Mutating a nanobody against a DUF2292 domain-containing protein

Target, a DUF2292 domain-containing protein from Planctomycetota: MKIADQSAIFVPMVTQGTTPTNQHKVTQLREAMAAILLEILQRGFHGTAGIELSVQDGTIQHIRRRVERIER

Starting nanobody, numbered sequentially along the chain: QVQLVESGGGLVQAGDSLTLSCAASGRTSSILVTGWFRQHPGKEREFVASILARAGTTYYADSVKGRFTISRDDVKNMVYLQMNSLKPEDTAVYYCAALARLGGGSDDPLKIYWGQGTQVTVSS

Computed backbone of the complex, before any changes:
């Protein structure tokens, strides 16, 4: 059972039905989110951040992170 | 649960190189990512670079790309920041930070641990 997370910044664990490729990509996704959190959860950060996944036939192809800082 | 100690700061001249070190101890296996921040006088800390604990992927602030390199030594639990082509604008207190999971589950809380900082001063 996947536990629903009320925070958009946490990546849920995928526990079944995944191929070795997807298992590797999900691990990379969790680590990418951790890097984003370290970068943005700071006093004085203003902006947006996100992760985009490209998927073909249920297999994750690419993980692209974006961190956009707005100067103040 | 995680302790971070920076070293390697000092006074250098513009154009010089300097290597900062961050030694991690405690529950180091719980660390997901380690990074460097810097704080200029009167400003908030700003992101410099980070490295993922498992994958080793690195990220850099635009202002340091091509000049700074973050690396790690997993045996020694060390993270390094190689700073080349230093500019007076790089003058700051540099902090090591690590994001770590408090427990073993995927939903366990995360915490950011900080070192005490090391001063880097770049004279013109």
């Amino acid at each position: 059972m996947k536990i629903a997370d009320q925070s958009a910044i946490f990546v849920p664990m995928v526990t079944q039905g995944t191929t070795p490729t997807n298992q590797h990509k999900v691990t990379q996704l969790r680590e990418a989110m951790a890097a984003i959190l370290l970068e943005i959860l700071q006093r004085g950060f203003h902006g947006t951040a996100g992760i985009e996944l490209s998927v073909q036939d249920g297999t994750i192809q690419h993980i692209r992170r974006r961190v956009e800082r707005i100067e103040r | 649960q995680v302790q971070l100690v920076e070293s390697g700061g000092g006074l250098v001249q513009a154009g010089d190189s300097l290597t900062l070190s961050c030694a991690a101890s405690g529950r180091t296996s719980s660390i997901l990512v380690t990074g460097w921040f810097r704080q200029h006088p009167g400003k908030e800390r700003e992101f410099v670079a980070s490295i993922l604990a498992r994958a080793g992927t690195t990220y850099y602030a635009d202002s340091v790309k091509g000049r700074f390199t973050i690396s790690r030594d997993d045996v020694k639990n060390m993270v390094y920041l190689q700073m080349n082509s230093l500019k007076p604008e790089d003058t700051a207190v540099y902090y090591c930070a690590a994001l770590a999971r408090l427990g073993g589950g995927s939903d366990d809380p995360l915490k950011i641990y900080w070192g005490q900082g090391t001063q880097v001063t770049v004279s013109s």

All structures and binding outcomes here are computed predictions, not measurements.

1. The first baseline is the starting nanobody. This variant mutates its Gly35, which grazes target Leu38, to Ile, and its Tyr59, which rests on target Ala35 and Arg65, to Asp. Which is predicted to bind more tightly, variant or baseline? Result: The baseline. The variant has no reliable pose, so contacts cannot explain the loss.

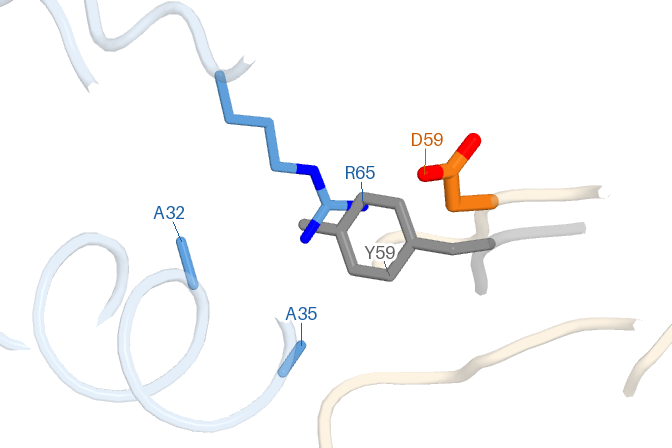
Tyr59 to Asp near target Ala32, Ala35 and Arg65, with the old side chain gray, the new one orange and target residues blue. Dashes in these pictures mark polar contacts in a single prediction; some don't hold up in repeat predictions, and the text doesn't count them.

2. Val33 to His and Ile112 to Lys replace side chains that lie against target Leu38; Val33 also meets target Ala34 and Ala35. True or false: predicted binding weakens. Result: True. No dependable pose emerges, but polar or charged groups may suit this nonpolar stretch of helix poorly.

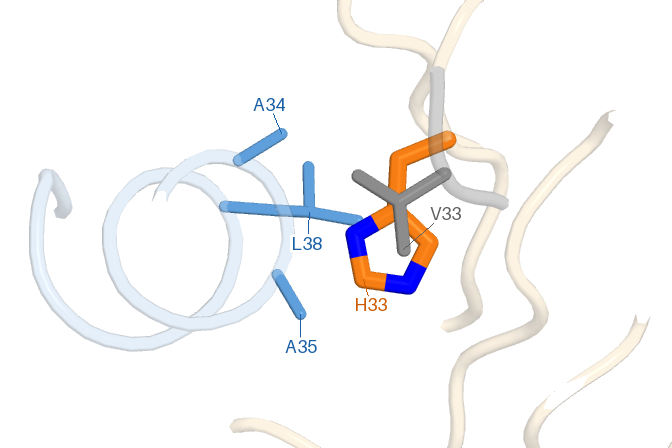
Val33 to His beside target Ala34, Ala35 and Leu38.

3. Ser106, in CDR3, has no lasting contact with the target. What does Ser106 to Lys do to predicted binding? Result: Nothing notable, and the baseline stays. The lysine sits near the like charge of target Arg30, and binder Leu99 leaves target Leu38, at little apparent cost.

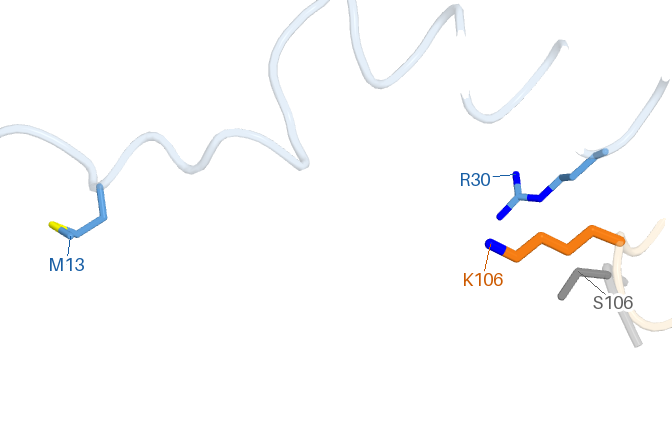
Ser106 to Lys with target Met13 and Arg30.

4. Gly35 to Lys comes with Leu52 to Phe. The glycine skims target Leu38, and the leucine packs against target Glu31 and Ala35. Which way does predicted affinity shift? Result: Downward. The model finds no convincing pose; either larger side chain might crowd the target helix.

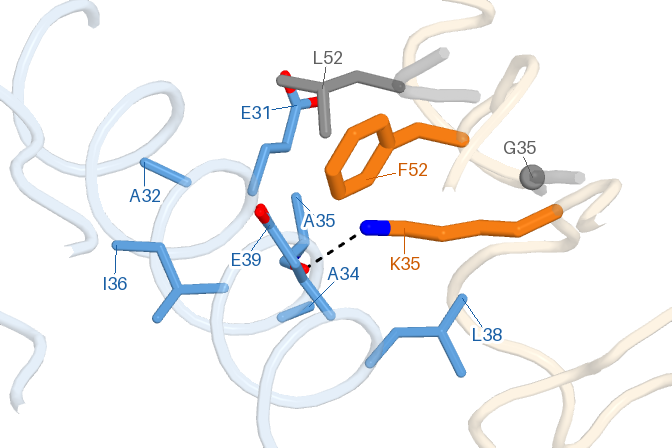
Leu52 to Phe and Gly35 to Lys along the target helix, including Glu31, Ala35 and Leu38.

5. Tyr59 to Arg replaces the ring on target Ala35 and Arg65, and Ile112 to Gln changes a contact with target Leu38. Does the modelled nanobody bind more or less avidly? Result: More avidly, and this variant becomes the baseline. Arg59 forms a salt bridge with target Glu39 and lies against target Val67. Gln112 still touches target Leu38 while hydrogen bonding to target Gln42 and the backbone of target Leu41. Binder Glu44 also gains a salt bridge with target Arg43. Both mutations find polar partners beside the nonpolar patch, so either could account for the gain.

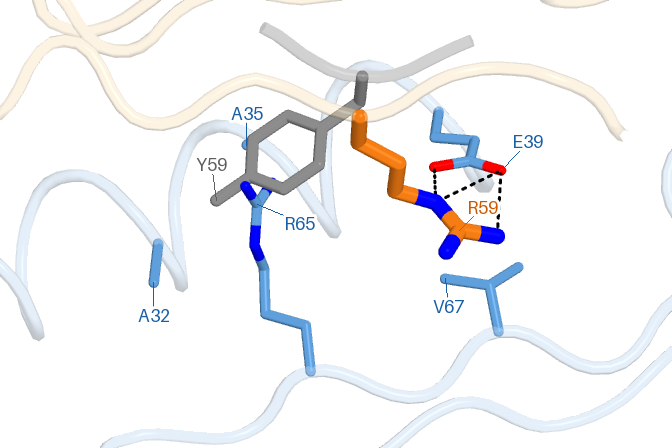
Tyr59 to Arg among target Ala35, Glu39, Arg65 and Val67.

6. Gly35 to Leu enlarges the residue just brushing target Leu38, and Arg59 to Tyr replaces the partner of target Glu39 and Val67. Do these mutations raise predicted binding? Result: They don't; they lower it. Leu35 packs against target Leu38, but binder Val33 loses that contact and binder Gln112 loses its hydrogen bond to target Gln42. Tyr59 meets target Arg65, with no salt bridge. Bulk at position 35 may displace useful neighbours, though its effect is not isolated.

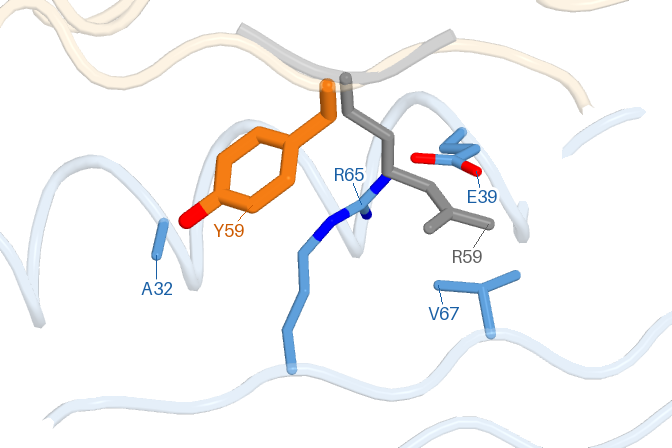
Arg59 to Tyr near target Glu39, Arg65 and Val67.

7. Leu32 to Phe alters a CDR1 contact with target Ala34, and Thr57 to Asp alters a CDR2 residue that only skims target Arg65. Is the variant or the baseline predicted to hold more tightly? Result: The variant, which becomes the baseline. Phe32 covers target Glu31 as well as Ala34, and Asp57 hydrogen bonds to target Gln28. A carboxylate is a good acceptor for a glutamine amide, but the two mutations cannot be credited separately.

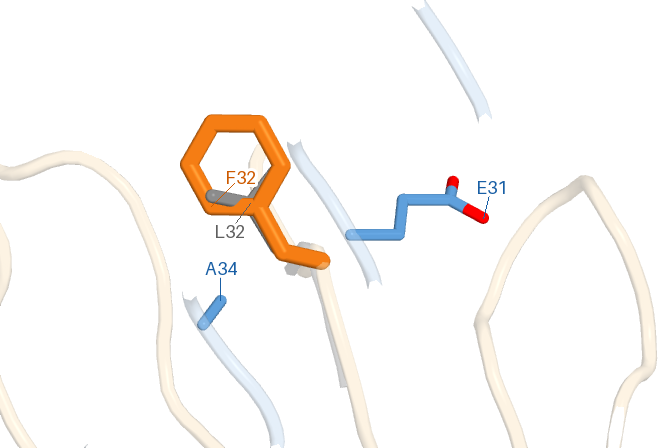
Leu32 to Phe beside target Glu31 and Ala34.

8. Arg59 to Gly removes the side chain that meets target Glu39 and Val67, while Leu99 to Trp enlarges a contact with target Ala34. True or false: the variant is predicted to bind less tightly. Result: True, by a wide margin. No trustworthy pose remains. The missing salt bridge, an oversized ring, or both could be responsible.

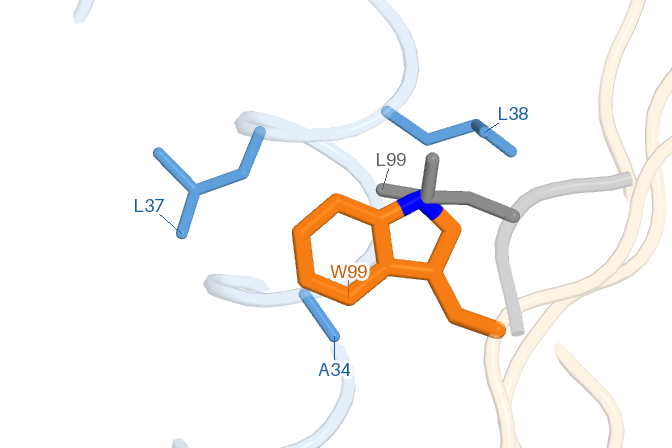
Leu99 to Trp near target Ala34, Leu37 and Leu38.

9. Phe32, on target Glu31 and Ala34, goes to Trp, and Arg59, on target Glu39 and Val67, goes to Tyr. What happens to predicted binding? Result: It holds about steady, and the baseline is kept. Trp32 reaches target Val11, Arg30 and Ala34, while Tyr59 lies on target Ala35 and Arg65. New packing may offset the lost salt bridge, which seems dispensable in this combination.

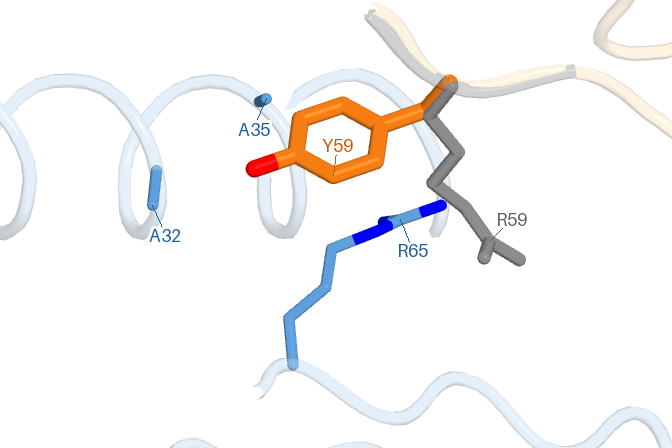
Arg59 to Tyr near target Ala32, Ala35 and Arg65, with the old binder laid onto the new pose.

10. Phe32 to Arg changes the contact with target Glu31 and Ala34, and Val33 to Trp changes the one with target Ala34, Ala35 and Leu38. In which direction does predicted affinity move? Result: It drops. Arg32 makes a salt bridge with target Glu31, but the pose shifts. Both mutated residues leave target Ala34, binder Leu52 and Arg54 lose contacts with target Glu31, and binder Arg59 nears the like charge of target Arg65. Tryptophan may be too large to take valine's place.

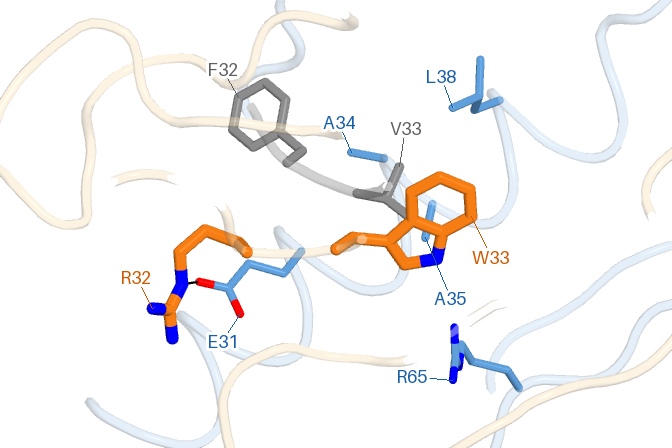
Val33 to Trp and Phe32 to Arg with target Glu31, Ala34, Ala35, Leu38 and Arg65.

11. Arg59 to Val shortens the residue reaching target Glu39 and Val67, and Leu99, against target Ala34, goes to Trp. Is modelled binding more or less avid? Result: Much less avid, with no credible pose. Valine in place of glycine does not rescue the Trp99 combination, but both lack the salt bridge, so the cause stays unresolved.

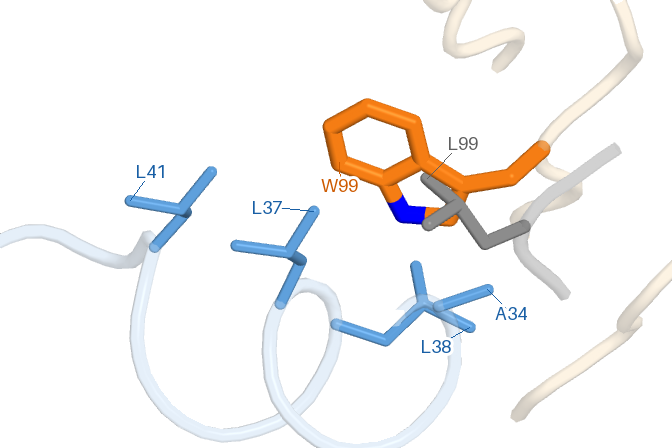
Leu99 to Trp with target Ala34, Leu37, Leu38 and Leu41.

12. Phe32 to Thr and Val33 to Ala shrink two neighbours, the first on target Glu31 and Ala34, the second on target Ala34, Ala35 and Leu38. Does this raise predicted binding? Result: It doesn't; it lowers it sharply. Thr32 makes only glancing contact, and Ala33 falls short of target Leu38. Binder Asp57 and Gln112 also lose their hydrogen bonds to the target, suggesting that Val33 may help seat the whole interface.

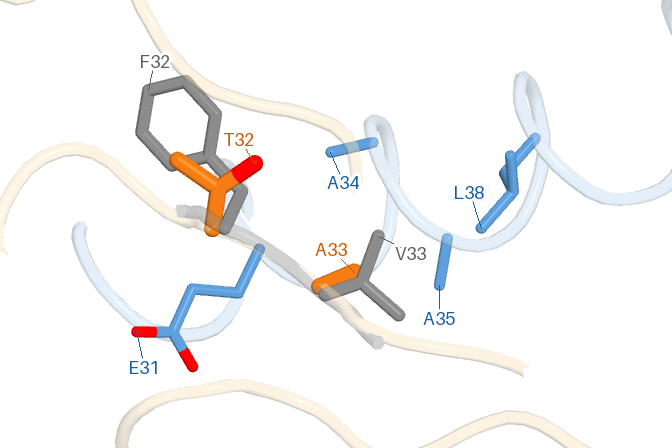
Val33 to Ala and Phe32 to Thr beside target Glu31, Ala34, Ala35 and Leu38.

13. Asp57 to Leu replaces the hydrogen-bond partner of target Gln28, and Leu110 to Ile reshapes a faint contact with target Leu37. Does the model favor the variant or the baseline? Result: The baseline, by far. The variant has no reliable pose. Leucine's side chain cannot hydrogen bond, which makes it the likelier, though unproven, cause.

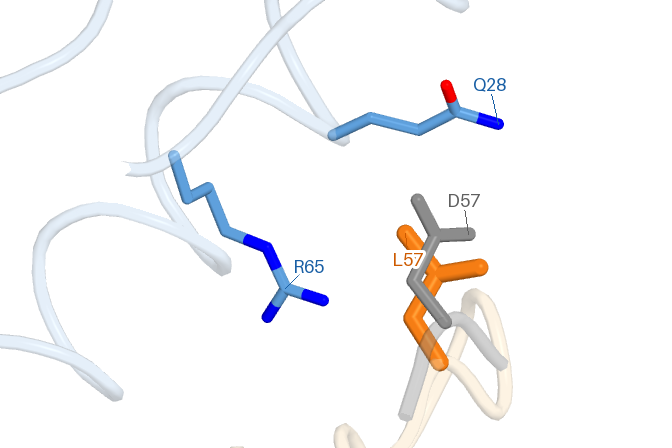
Asp57 to Leu near target Gln28 and Arg65.

14. Phe32 to Val trims the contact with target Glu31 and Ala34, while Leu99 to Phe puts a ring where leucine meets target Ala34. True or false: predicted binding is weaker. Result: True, far weaker. Val32 hardly reaches the target. Phe99 spreads over target Ile9, Ala34, Leu37 and Leu38, yet binder Ala55 and Asp57 lose hold of target Gln28. The ring may gain local packing at the expense of CDR2's fit.

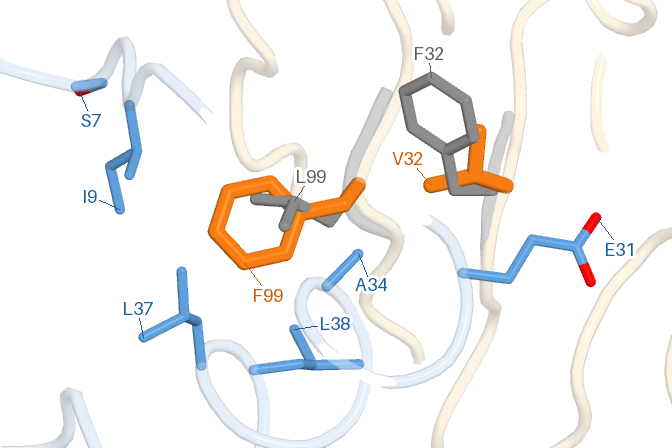
Leu99 to Phe and Phe32 to Val with target Ile9, Glu31, Ala34, Leu37 and Leu38, the old binder laid onto the new pose.

15. Phe32 to Gly alone removes the ring lying on target Glu31 and Ala34. What does it do to predicted binding? Result: It strengthens binding, and this variant becomes the baseline. Gly32 scarcely meets target Glu31, but binder Arg101 now packs against target Arg30 and Glu31, despite sharing Arg30's charge. The freed space or added flexibility may let CDR3 settle on the helix. The losses with Thr32 and Val32 may therefore owe more to their companion mutations.

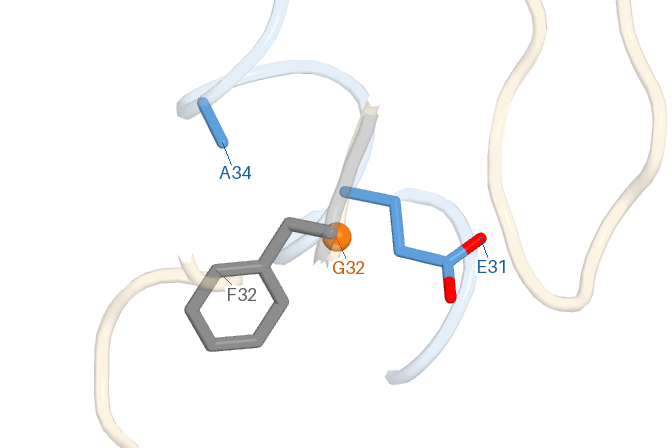
Phe32 to Gly beside target Glu31 and Ala34.

16. Gly104 to Ala adds a methyl group to a CDR3 residue that brushes target Arg30. Which way does predicted affinity go? Result: Neither way, and the baseline stands. Ala104 has no lasting contact. Binder Arg101 loses a salt bridge with target Glu31, and binder Leu102 trades a backbone hydrogen bond to target Arg30 for packing against it. This loop seems to have comparable ways of sitting.

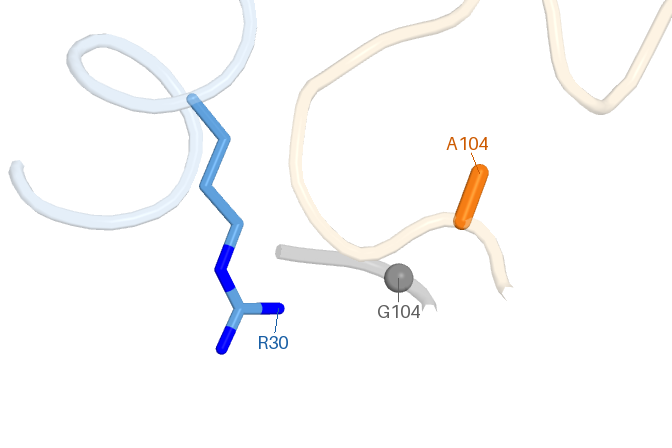
Gly104 to Ala near target Arg30.

17. Ala55 to Thr and Asp57 to Ser change two contacts with target Gln28; Ala55 also hydrogen bonds through its backbone to target Glu31. Does the modelled variant bind more or less avidly? Result: Far less avidly. Thr55 still touches target Gln28 but loses the bond to target Glu31, and Ser57 bonds to target Arg65 instead of Gln28. Binder Leu102 also loses its backbone bonds to target Arg30. The new bond apparently cannot replace this network.

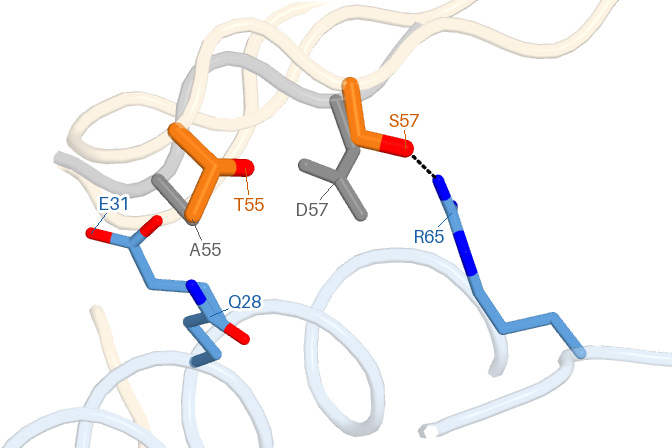
Ala55 to Thr and Asp57 to Ser with target Gln28, Glu31 and Arg65.

18. Leu52 to Asp puts a charge on a residue lying against target Glu31, Ala32 and Arg65, and Asp57 to Gly removes the partner of target Gln28. Is predicted binding raised? Result: No, it is lowered. Asp52 forms a salt bridge with target Arg65 but sits near the negative target Glu31, and Gly57 only grazes target Arg65. Repulsion and the missing hydrogen bond may outweigh the new pairing.

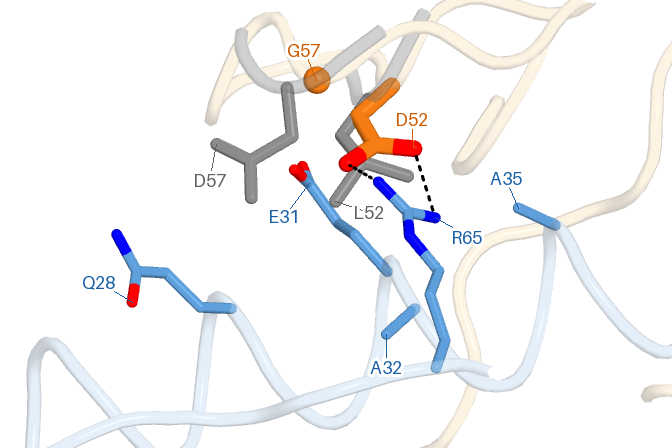
Leu52 to Asp and Asp57 to Gly among target Gln28, Glu31, Ala32 and Arg65.

The best design overall is variant 15, predicted to bind far better than the start, with a confidently modelled interface. It carries Leu32 to Gly, Thr57 to Asp, Tyr59 to Arg and Ile112 to Gln.

Final sequence: QVQLVESGGGLVQAGDSLTLSCAASGRTSSIGVTGWFRQHPGKEREFVASILARAGDTRYADSVKGRFTISRDDVKNMVYLQMNSLKPEDTAVYYCAALARLGGGSDDPLKQYWGQGTQVTVSS

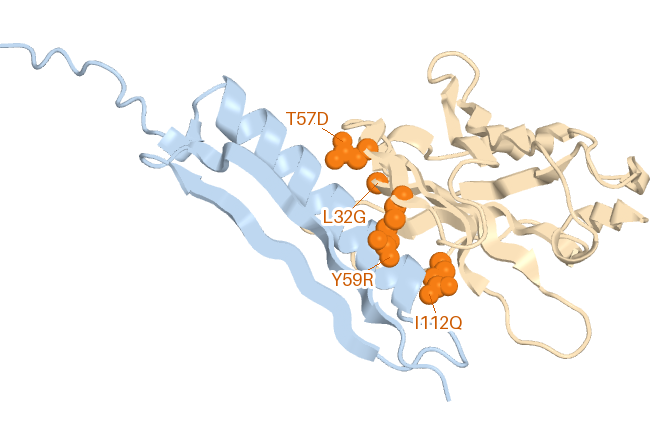
The whole final complex, with the target pale blue, the binder pale orange and side chains that differ from the start as orange spheres.

The predictions favor a binder that covers the target helix around Ala34, Ala35 and Leu38 with modest nonpolar side chains at binder Val33 and Leu99, supported by the framework aromatics Phe37, Phe47 and Trp114. Around that core they favor matched polar groups: binder Asp57 for target Gln28, binder Arg59 for target Glu39, and binder Gln112 for target Gln42 and the Leu41 backbone. Target Glu31 is met by binder Leu52, Arg101 and the backbone at positions 54 and 55. Glycine is favored at binder position 32, perhaps because it leaves room for CDR3.

The predictions disfavor enlarging binder Gly35, putting a ring at position 99, and replacing Val33, Leu52 or Asp57, although all of these were tried only alongside other mutations. Extra packing or a new salt bridge tends not to improve predicted binding when the surrounding hydrogen bonds are lost.